The target is a 2-oxoacid:acceptor oxidoreductase family protein from an Omnitrophica bacterium.

Target sequence: MREEIICAGFGGQGVMLLGRVIAQAALKENRHVTWIPSYGAAMRGGCAFCTVVISDREIASPYVDKCDTLFVFNQPSWDKFKAKVRKGGLVLFNSSLIKAQQPPRQLRIRKLPFTETAFSLGEVRVANMAALGAFLKEKNILKYKTVLDVFSEITPRHKLHLLEVNKKALEKGYRGW

Starting minibinder: RPQHFRPPFEIFDPRGIRSYLADLLVDEDGNAHMIIADLDDNGKVIFDEPVDNYPPGGDYDDFLRALDRVFRRVFR

Predicted starting complex, target first:
């Protein structure tokens, strides 16, 4: 098994964290992973991104030319990365912030209002975890419980409310609307 | 000054998470040289060799392709 993922959006903290959570979950499931963030000038134009490669074997090529799965949270990221999705590839598409009038037919696009969902939970920064929940529903790459275990490991003791909001966001994305 | 792309990157395998830094230096003649350091071993340089076919004024995607070309040699 090999899965090539691009996570793209604004800011970078939510996008980078999303990629790292995916990578840590894959490691807990005994898989090989590379995580490579965008940096410096590559982050200009309102687009921050990272690439994650997951494999059952050692990774000899971490370069992602066309991905199997794209997480996209804002319009500039969609405009930049829509052509970098493999035929039949999955797109987790933040309909709260992105308009796509005629998306390519060869893509499996899941349009969900991730940012609005995060607002309804009282924490806008958890839109990324709602998208992760939708990914877990659409593909059997990672187990839901493994992601919950990662949340528990990465959440500082003094921020346990964040753990609960992340879990709620994940569940909302997984169950759908 | 020449523009540097020095991303940290991470490899996850059954032994854990290990962090590296890739640094690409381009001289005045456009010749590229890749340095990879192990951030978990006090920045010990583990790779320091020329990289062929790096385009003049290369962007971040060109840097990632250069890293990809050496990756197997470094991590085997």
């Amino acid at each position: 098994m090999r899965e090539e993922i691009i996570c793209a959006g604004f800011g970078g903290q939510g996008v980078m964290l999303l990629g790292r959570v995916i990578a840590q979950a894959a490691l807990k499931e005994n898989r090989h992973v590379t995580w490579i963030p965008s940096y410096g000038a590559a982050m200009r134009g309102g687009c921050a991104f990272c690439t994650v490669v997951i494999s059952d074997r050692e990774i000899a090529s971490p370069y992602v030319d066309k991905c199997d799965t794209l997480f996209v949270f804002n319009q500039p990221s969609w405009d930049k990365f829509k052509a970098k999705v493999r035929k039949g590839g999955l797109v987790l598409f933040n309909s709260s912030l992105i308009k796509a009038q005629q998306p390519p037919r060869q893509l499996r696009i899941r349009k969900l209002p991730f940012t609005e969902t995060a607002f309804s939970l009282g924490e806008v920064r958890v839109a990324n975890m709602a998208a992760l929940g939708a990914f877990l529903k659409e593909k059997n790459i990672l187990k839901y419980k493994t992601v919950l275990d990662v949340f528990s490991e990465i959440t500082p003791r003094h921020k346990l409310h964040l753990l609960e909001v992340n879990k709620k966001a994940l569940e909302k994305g997984y169950r759908g609307w | 000054r020449p523009q540097h792309f020095r991303p940290p990157f991470e490899i996850f395998d059954p032994r854990g998470i290990r962090s590296y830094l890739a640094d690409l230096l381009v001289d005045e003649d456009g010749n590229a040289h890749m340095i990879i350091a192990d951030l978990d071993d006090n920045g010990k340089v583990i790779f320091d060799e020329p990289v062929d076919n790096y385009p003049p004024g290369g962007d971040y995607d060109d840097f990632l392709r250069a890293l990809d070309r050496v990756f197997r040699r470094v991590f085997r």

All structures and effects on binding described here are computed, and none has been tested experimentally.

The first step changes the binder's helix residue Phe71, which rests against the target's Ala60 and Pro62, to Ile. Predicted affinity decreases, and the variant has no reliable docking position. A β-branched side chain probably covers this target loop less well than a flat ring. The starting design remains the reference.

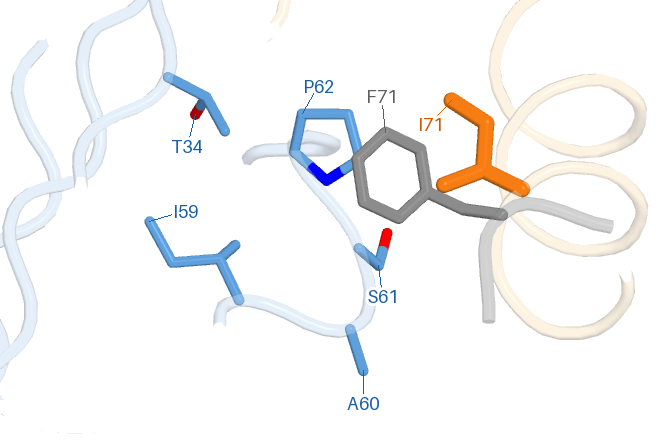
Phe71 to Ile near target residues Ile59 through Pro62, with the old side chain gray, the new one orange and the target's residues blue. Throughout, dashed lines are the polar contacts of just the one model drawn; a bond that most other predictions lack is treated as absent in the text.

Next come Asp13 to Arg and Asp68 to Glu. Asp13, in a loop, only grazes the target's Leu27 and His32, while Asp68, on the helix, hydrogen-bonds to the target's Ser61 and the backbone of Tyr63. The modelled interaction gets weaker, and the binder's placement becomes uncertain. Glu may be too long for those hydrogen bonds, though Arg13 could also be responsible.

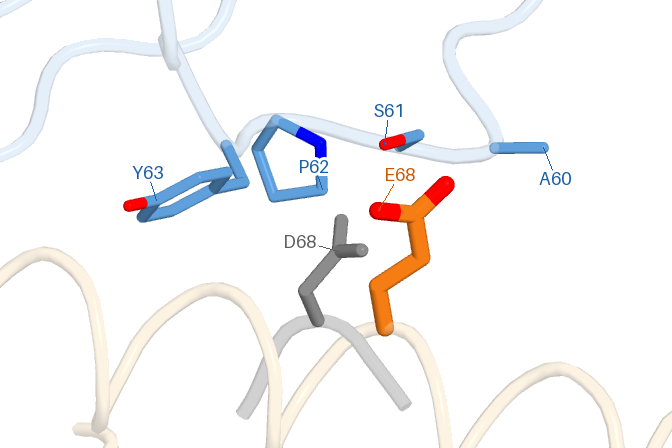
Asp68 to Glu, overlaid on the earlier design's pose, beside target Ser61 and Tyr63.

The third step pairs Asp40 to Asn, in a loop without lasting target contact, with Phe71 to Tyr, at the ring lying on the target's Ala60 and Pro62. Predicted affinity increases greatly, and this design becomes the reference. Tyr71 keeps those contacts, reaches the target's Thr34 and hydrogen-bonds to the backbone of Ile59, while binder Pro8 settles against target Pro37. A ring with a polar tip plausibly suits a loop with exposed backbone, but Asn40, though it makes no steady contact, may share the credit.

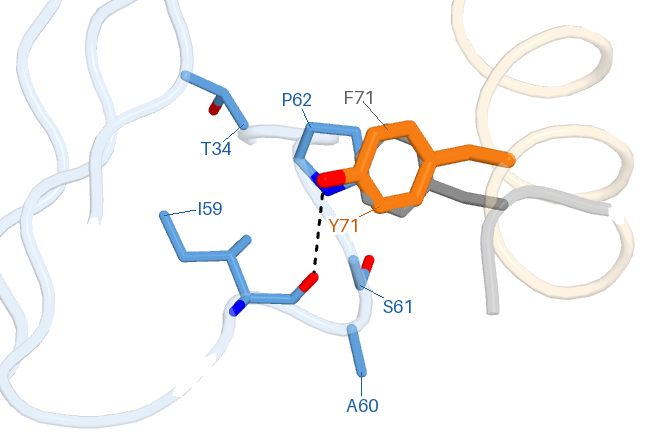
Phe71 to Tyr with target Thr34, Ile59, Ala60 and Pro62.

Phe75 to Gln alters a loop residue near the binder's C-terminus that has no persistent partner on the target. The modelled interface deteriorates sharply. Gln75 brushes the target's Glu58 and Ile59, and binder Pro7 meets target Tyr39, but Tyr71 loses target Ala60. The phenyl ring may have helped position the end of the helix.

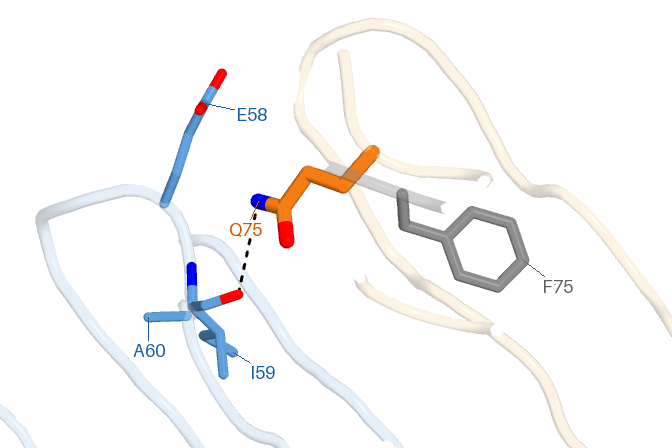
Phe75 to Gln near target Glu58, Ile59 and Ala60.

The next step changes three helix residues: Tyr60 to Val, Leu67 to Met and Asp68 to His. Tyr60 lies against the target's Ser38, Ala42 and Phe49 and hydrogen-bonds to the backbone of Pro37. Leu67 skims target Ile36, and Asp68 holds target Ser61 and Tyr63. The variant is far inferior by the score and cannot be placed with confidence. Val lacks the reach and hydroxyl of Tyr, and His lacks the carboxylate of Asp, so either could explain the loss.

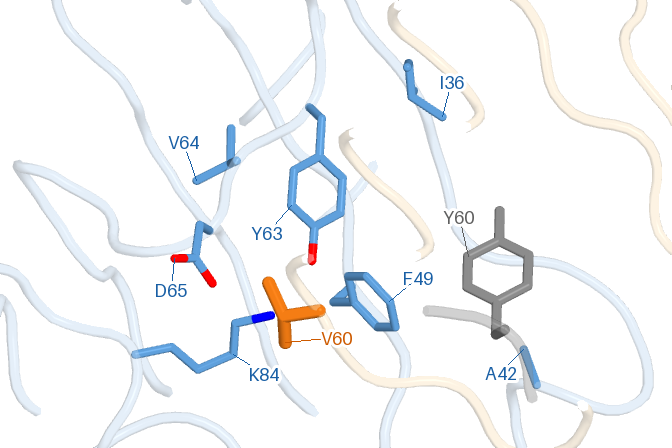
Tyr60 to Val, superimposed on the earlier design's pose, with target Ala42, Phe49 and Tyr63.

Arg72 to Tyr replaces a helix residue that lightly touches the target's Ala60 and Ser61. Predicted affinity decreases. The new ring does lie on Ala60, and binder Pro7 gains target Tyr39, but Pro8 leaves target Pro37. The added packing may come at the price of a small shift in the whole binder.

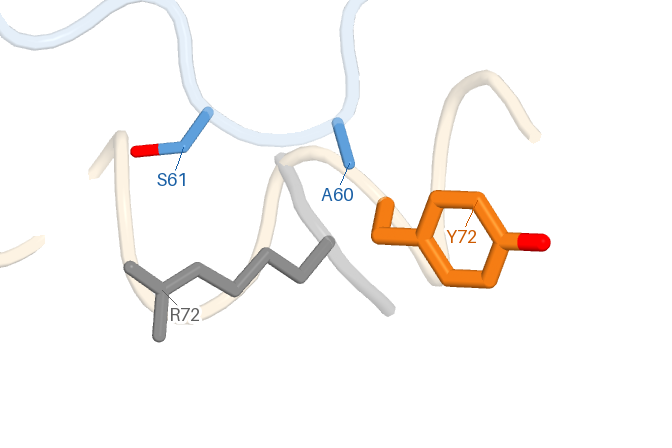
Arg72 to Tyr beside target Ala60 and Ser61.

Asp68 to Leu is then tried alone, at the carboxylate that hydrogen-bonds to the target's Ser61 and Tyr63 backbone. The modelled interaction becomes much weaker, with no dependable binding mode. Leu has roughly the shape of Asp but cannot accept hydrogen bonds. Together with the Glu and His variants, this suggests that the site needs a short, polar acceptor.

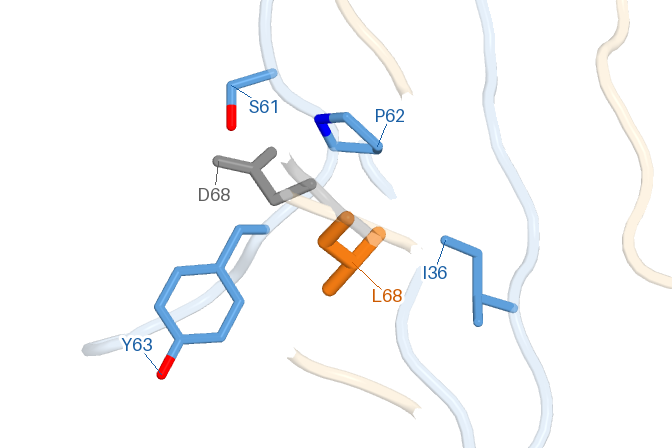
Asp68 to Leu with target Ser61, Pro62 and Tyr63.

In the binder's first strand, Arg6, which just reaches the target's Tyr39, becomes Lys. The modelled interface deteriorates. Lys6 finds no stable partner, and again Pro7 gains target Tyr39 as Pro8 loses target Pro37. Since the charge is unchanged, the shape of the guanidinium group may matter, but so faint a contact explains little.

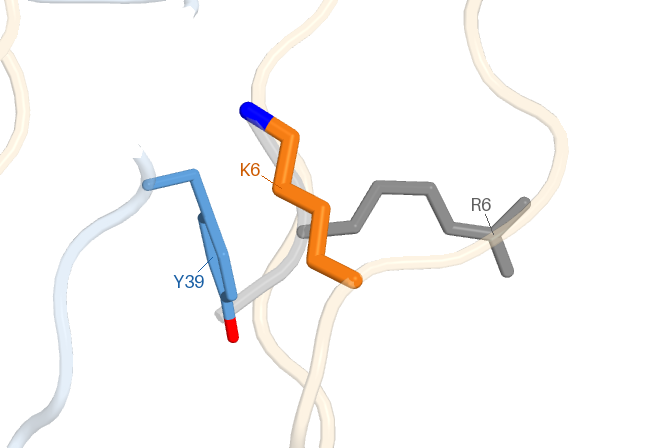
Arg6 to Lys near target Tyr39.

Tyr71 to Arg exchanges the ring that contacts the target's Thr34, Ala60 and Pro62 and hydrogen-bonds to the Ile59 backbone. Predicted affinity decreases steeply, and the model no longer settles on a clear complex. Arg can donate hydrogen bonds, but a flexible, charged chain is probably a poor cover for Ala and Pro. As with Ile, the missing aromatic ring is the likely cause.

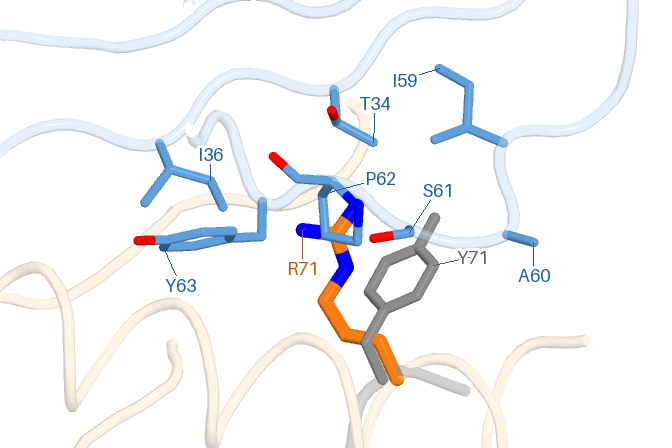
Tyr71 to Arg, laid over the earlier design's pose, with target Thr34, Ile59, Ala60 and Pro62.

Back in the first strand, Pro7, in marginal contact with the target's Pro37 and Tyr39, becomes Ala. This design is far superior by the score and takes over as the reference. Ala7 only grazes target Ile36 and Pro37, and binder Tyr60 loses its hydrogen bond to the Pro37 backbone, so the contacts do not account for the gain. Removing the proline's constraint may let the strand lie more comfortably along the target.

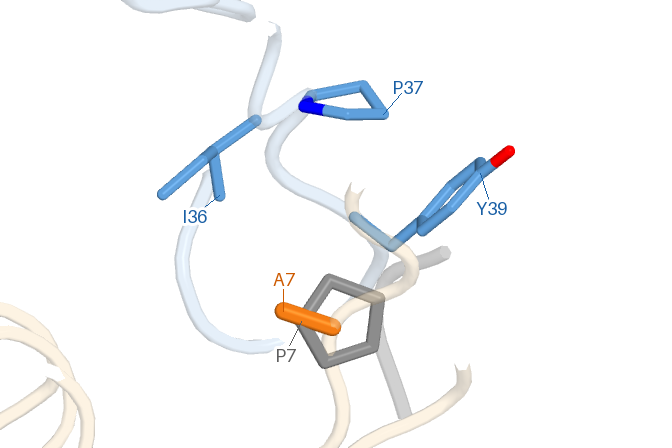
Pro7 to Ala beside target Ile36, Pro37 and Tyr39.

The following step combines Phe12 to Asn, Tyr60 to Met and Leu64 to Val. Phe12, on the first strand, sits against the target's Ala23, Leu27 and Val33 and pairs with the Val33 backbone. On the helix, Tyr60 contacts target Ala42 and Phe49, and Leu64 contacts target Tyr63. The modelled interaction is much weaker, and the docking is unresolved. A polar amide should fit the hydrophobic patch poorly, but the helix also loses a ring and some bulk, so the blame cannot be assigned.

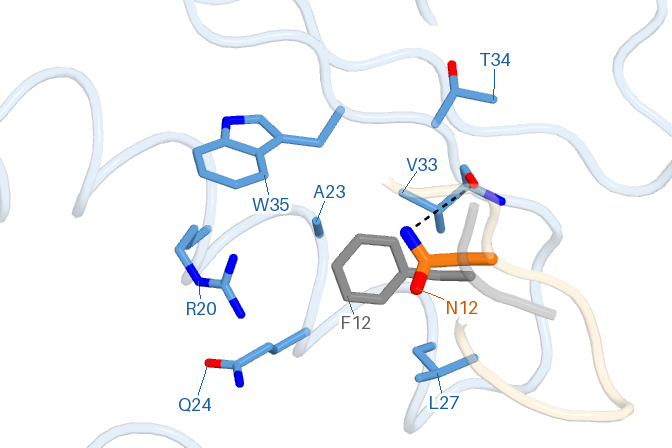
Phe12 to Asn with target Ala23, Leu27 and Val33.

Phe12 to Trp, on that same patch, comes with Tyr71 to Met, at the residue bridging the target's Ile59, Ala60 and Pro62. Predicted affinity decreases markedly. Trp12 keeps the old contacts and extends to target Arg20 and Gln24, while Met71 lies on target Ser61 and Pro62 without the Ile59 hydrogen bond. Some contacts appear elsewhere, but Asp68 loses its hydrogen bond to the target's Tyr63 backbone and Asp61 stops packing against that residue. Either the larger ring or the lost tyrosine may have displaced the helix.

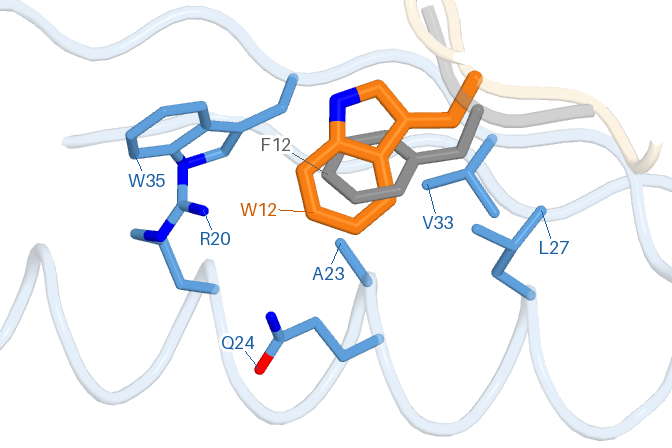
Phe12 to Trp among target Arg20, Ala23, Gln24, Leu27 and Val33.

Next are Phe12 to Leu, Tyr20 to Phe and Ala37 to Ser. Phe12 covers the target's Ala23, Leu27 and Val33, whereas the other two, in the binder's second and third strands, have no regular target contact. The modelled interface improves, and all three are carried into the new reference. Leu12 preserves the packing and backbone pairing, and Phe20 and Ser37 stay out of the interface. Tyr60 gains a hydrogen bond to target Ser38, while Pro8 loses touch with target Tyr39. The patch appears not to need an aromatic ring, although the gain could come from any of the substitutions.

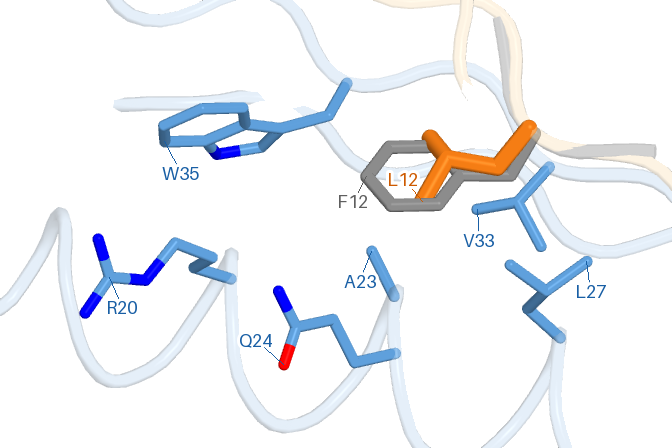
Phe12 to Leu against target Ala23, Leu27 and Val33.

Leu12 to Met, on the hydrophobic patch, is then combined with Phe20 to Tyr, away from the target, and Tyr71 to Phe, at the hydrogen bond to target Ile59. Predicted affinity is essentially unchanged, and the reference stays. Met12 makes the same contacts as Leu, and Phe71 keeps target Ala60 and Pro62 without the hydrogen bond. Unless the effects cancel, the ring at 71 matters more than its hydroxyl, which cautions against crediting the earlier gain to that bond alone.

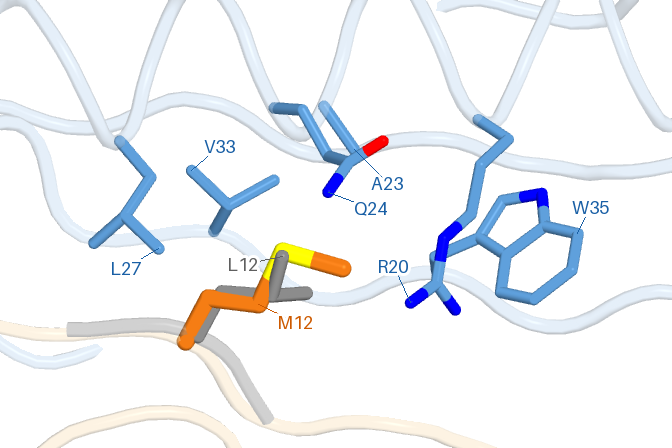
Leu12 to Met against target Ala23, Leu27 and Val33.

Another step brings Arg15 to Gln, Asp61 to Ser and Tyr71 to Asn. Arg15 is a loop residue without a steady partner. Asp61, on the helix, hydrogen-bonds to the target's Tyr63 and forms a salt bridge with Lys84, while Tyr71 covers target Ala60 and Pro62. The result is far inferior by the score, with no trustworthy placement. Ser cannot form the salt bridge and Asn offers little nonpolar surface, so both are plausible causes.

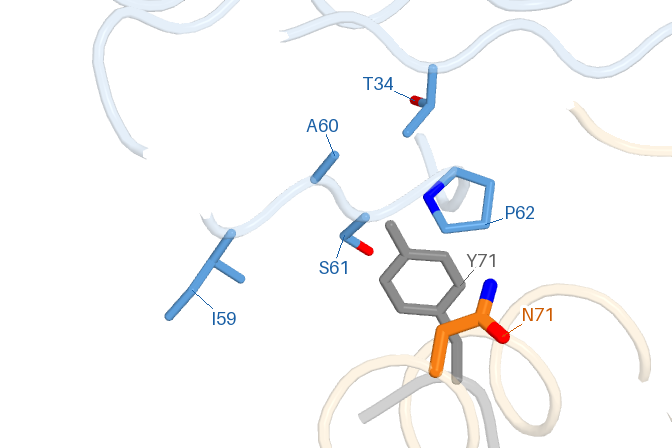
Tyr71 to Asn near target Ile59, Ala60 and Pro62.

Phe9 to Asn is tried with Tyr60 to Ile and Arg65 to Lys. Phe9, in the first strand, leans on the target's Ile36, and Tyr60 contacts target Ser38, Ala42 and Phe49. Arg65, on the helix, hydrogen-bonds to target Tyr63 and forms a salt bridge with target Asp65. The modelled interaction weakens severely, leaving the binder's position undefined. Losing the two rings probably costs packing, and Lys keeps the charge but not the hydrogen-bonding geometry of Arg. Their separate effects are unknown.

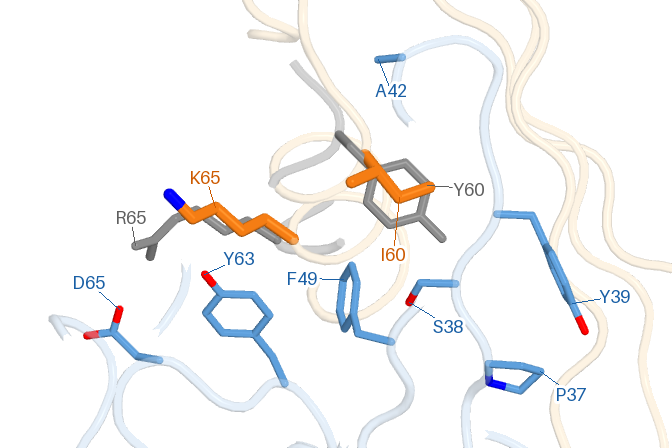
Tyr60 to Ile and Arg65 to Lys with target Ser38, Ala42, Phe49, Tyr63 and Asp65.

Phe9 to Tyr, Glu10 to Ala and Leu64 to Phe follow. Phe9 touches the target's Ile36, Glu10 lies on target Trp35 and pairs with its backbone, and Leu64 sits against target Phe49 and Tyr63. Predicted affinity decreases substantially. Tyr9 retains Ile36, while Ala10 keeps the backbone pairing but loses the packing on Trp35. Phe64 spreads onto target Ile36 and Ser38, and Tyr60 loses target Ser38 and Phe49. The larger ring may crowd out its neighbor, though shortening Glu10 could also contribute.

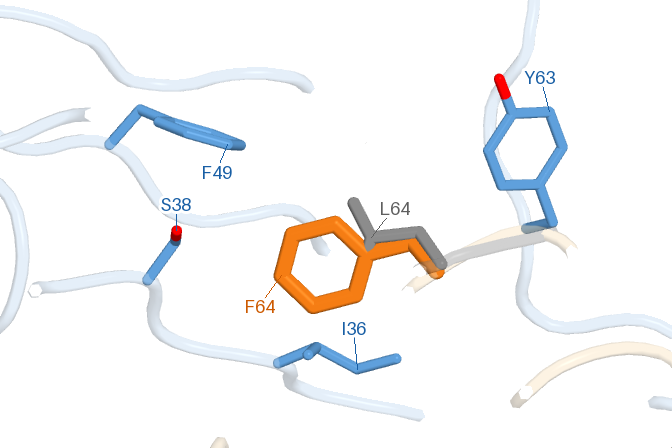
Leu64 to Phe among target Ile36, Ser38, Phe49 and Tyr63.

The best design overall carries Pro7 to Ala, Phe12 to Leu, Tyr20 to Phe, Ala37 to Ser, Asp40 to Asn and Phe71 to Tyr. It is far superior to the start by the score, and its interface is predicted with confidence.

Final sequence: RPQHFRAPFEILDPRGIRSFLADLLVDEDGNAHMIISDLNDNGKVIFDEPVDNYPPGGDYDDFLRALDRVYRRVFR

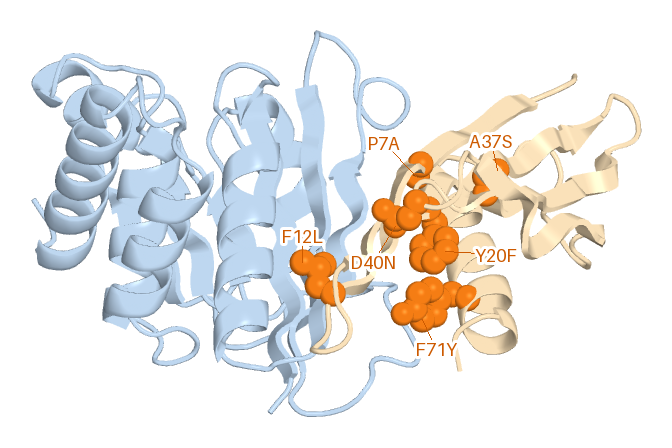
The final complex, with the target pale blue, the binder pale orange and the side chains that differ from the start as orange spheres.

Against this target, the predictions favor a strand and a helix working together. The strand pairs through binder residues 10 and 12 with the target's Trp35 and Val33. It does best with Ala rather than Pro at 7, a ring at 9 against target Ile36, and a medium-sized hydrophobic residue such as Leu or Met at 12, over target Ala23, Leu27 and Val33.

On the helix, the predictions favor Tyr60 against target Ser38, Ala42 and Phe49, with Asp61, Leu64 and Arg65 around target Tyr63 and the charged pair reaching target Lys84 and Asp65. The best-supported preferences are a short carboxylate at 68, for target Ser61 and the Tyr63 backbone, and an aromatic ring at 71, over target Ala60 and Pro62.

They argue against nonpolar residues at 68, nonaromatic ones at 71, and replacing Arg6 with Lys, Arg72 with Tyr or Phe75 with Gln. Asn or Trp at 12, nonaromatic residues at 60 and Phe at 64 also look unfavorable, though each was tried only alongside other substitutions.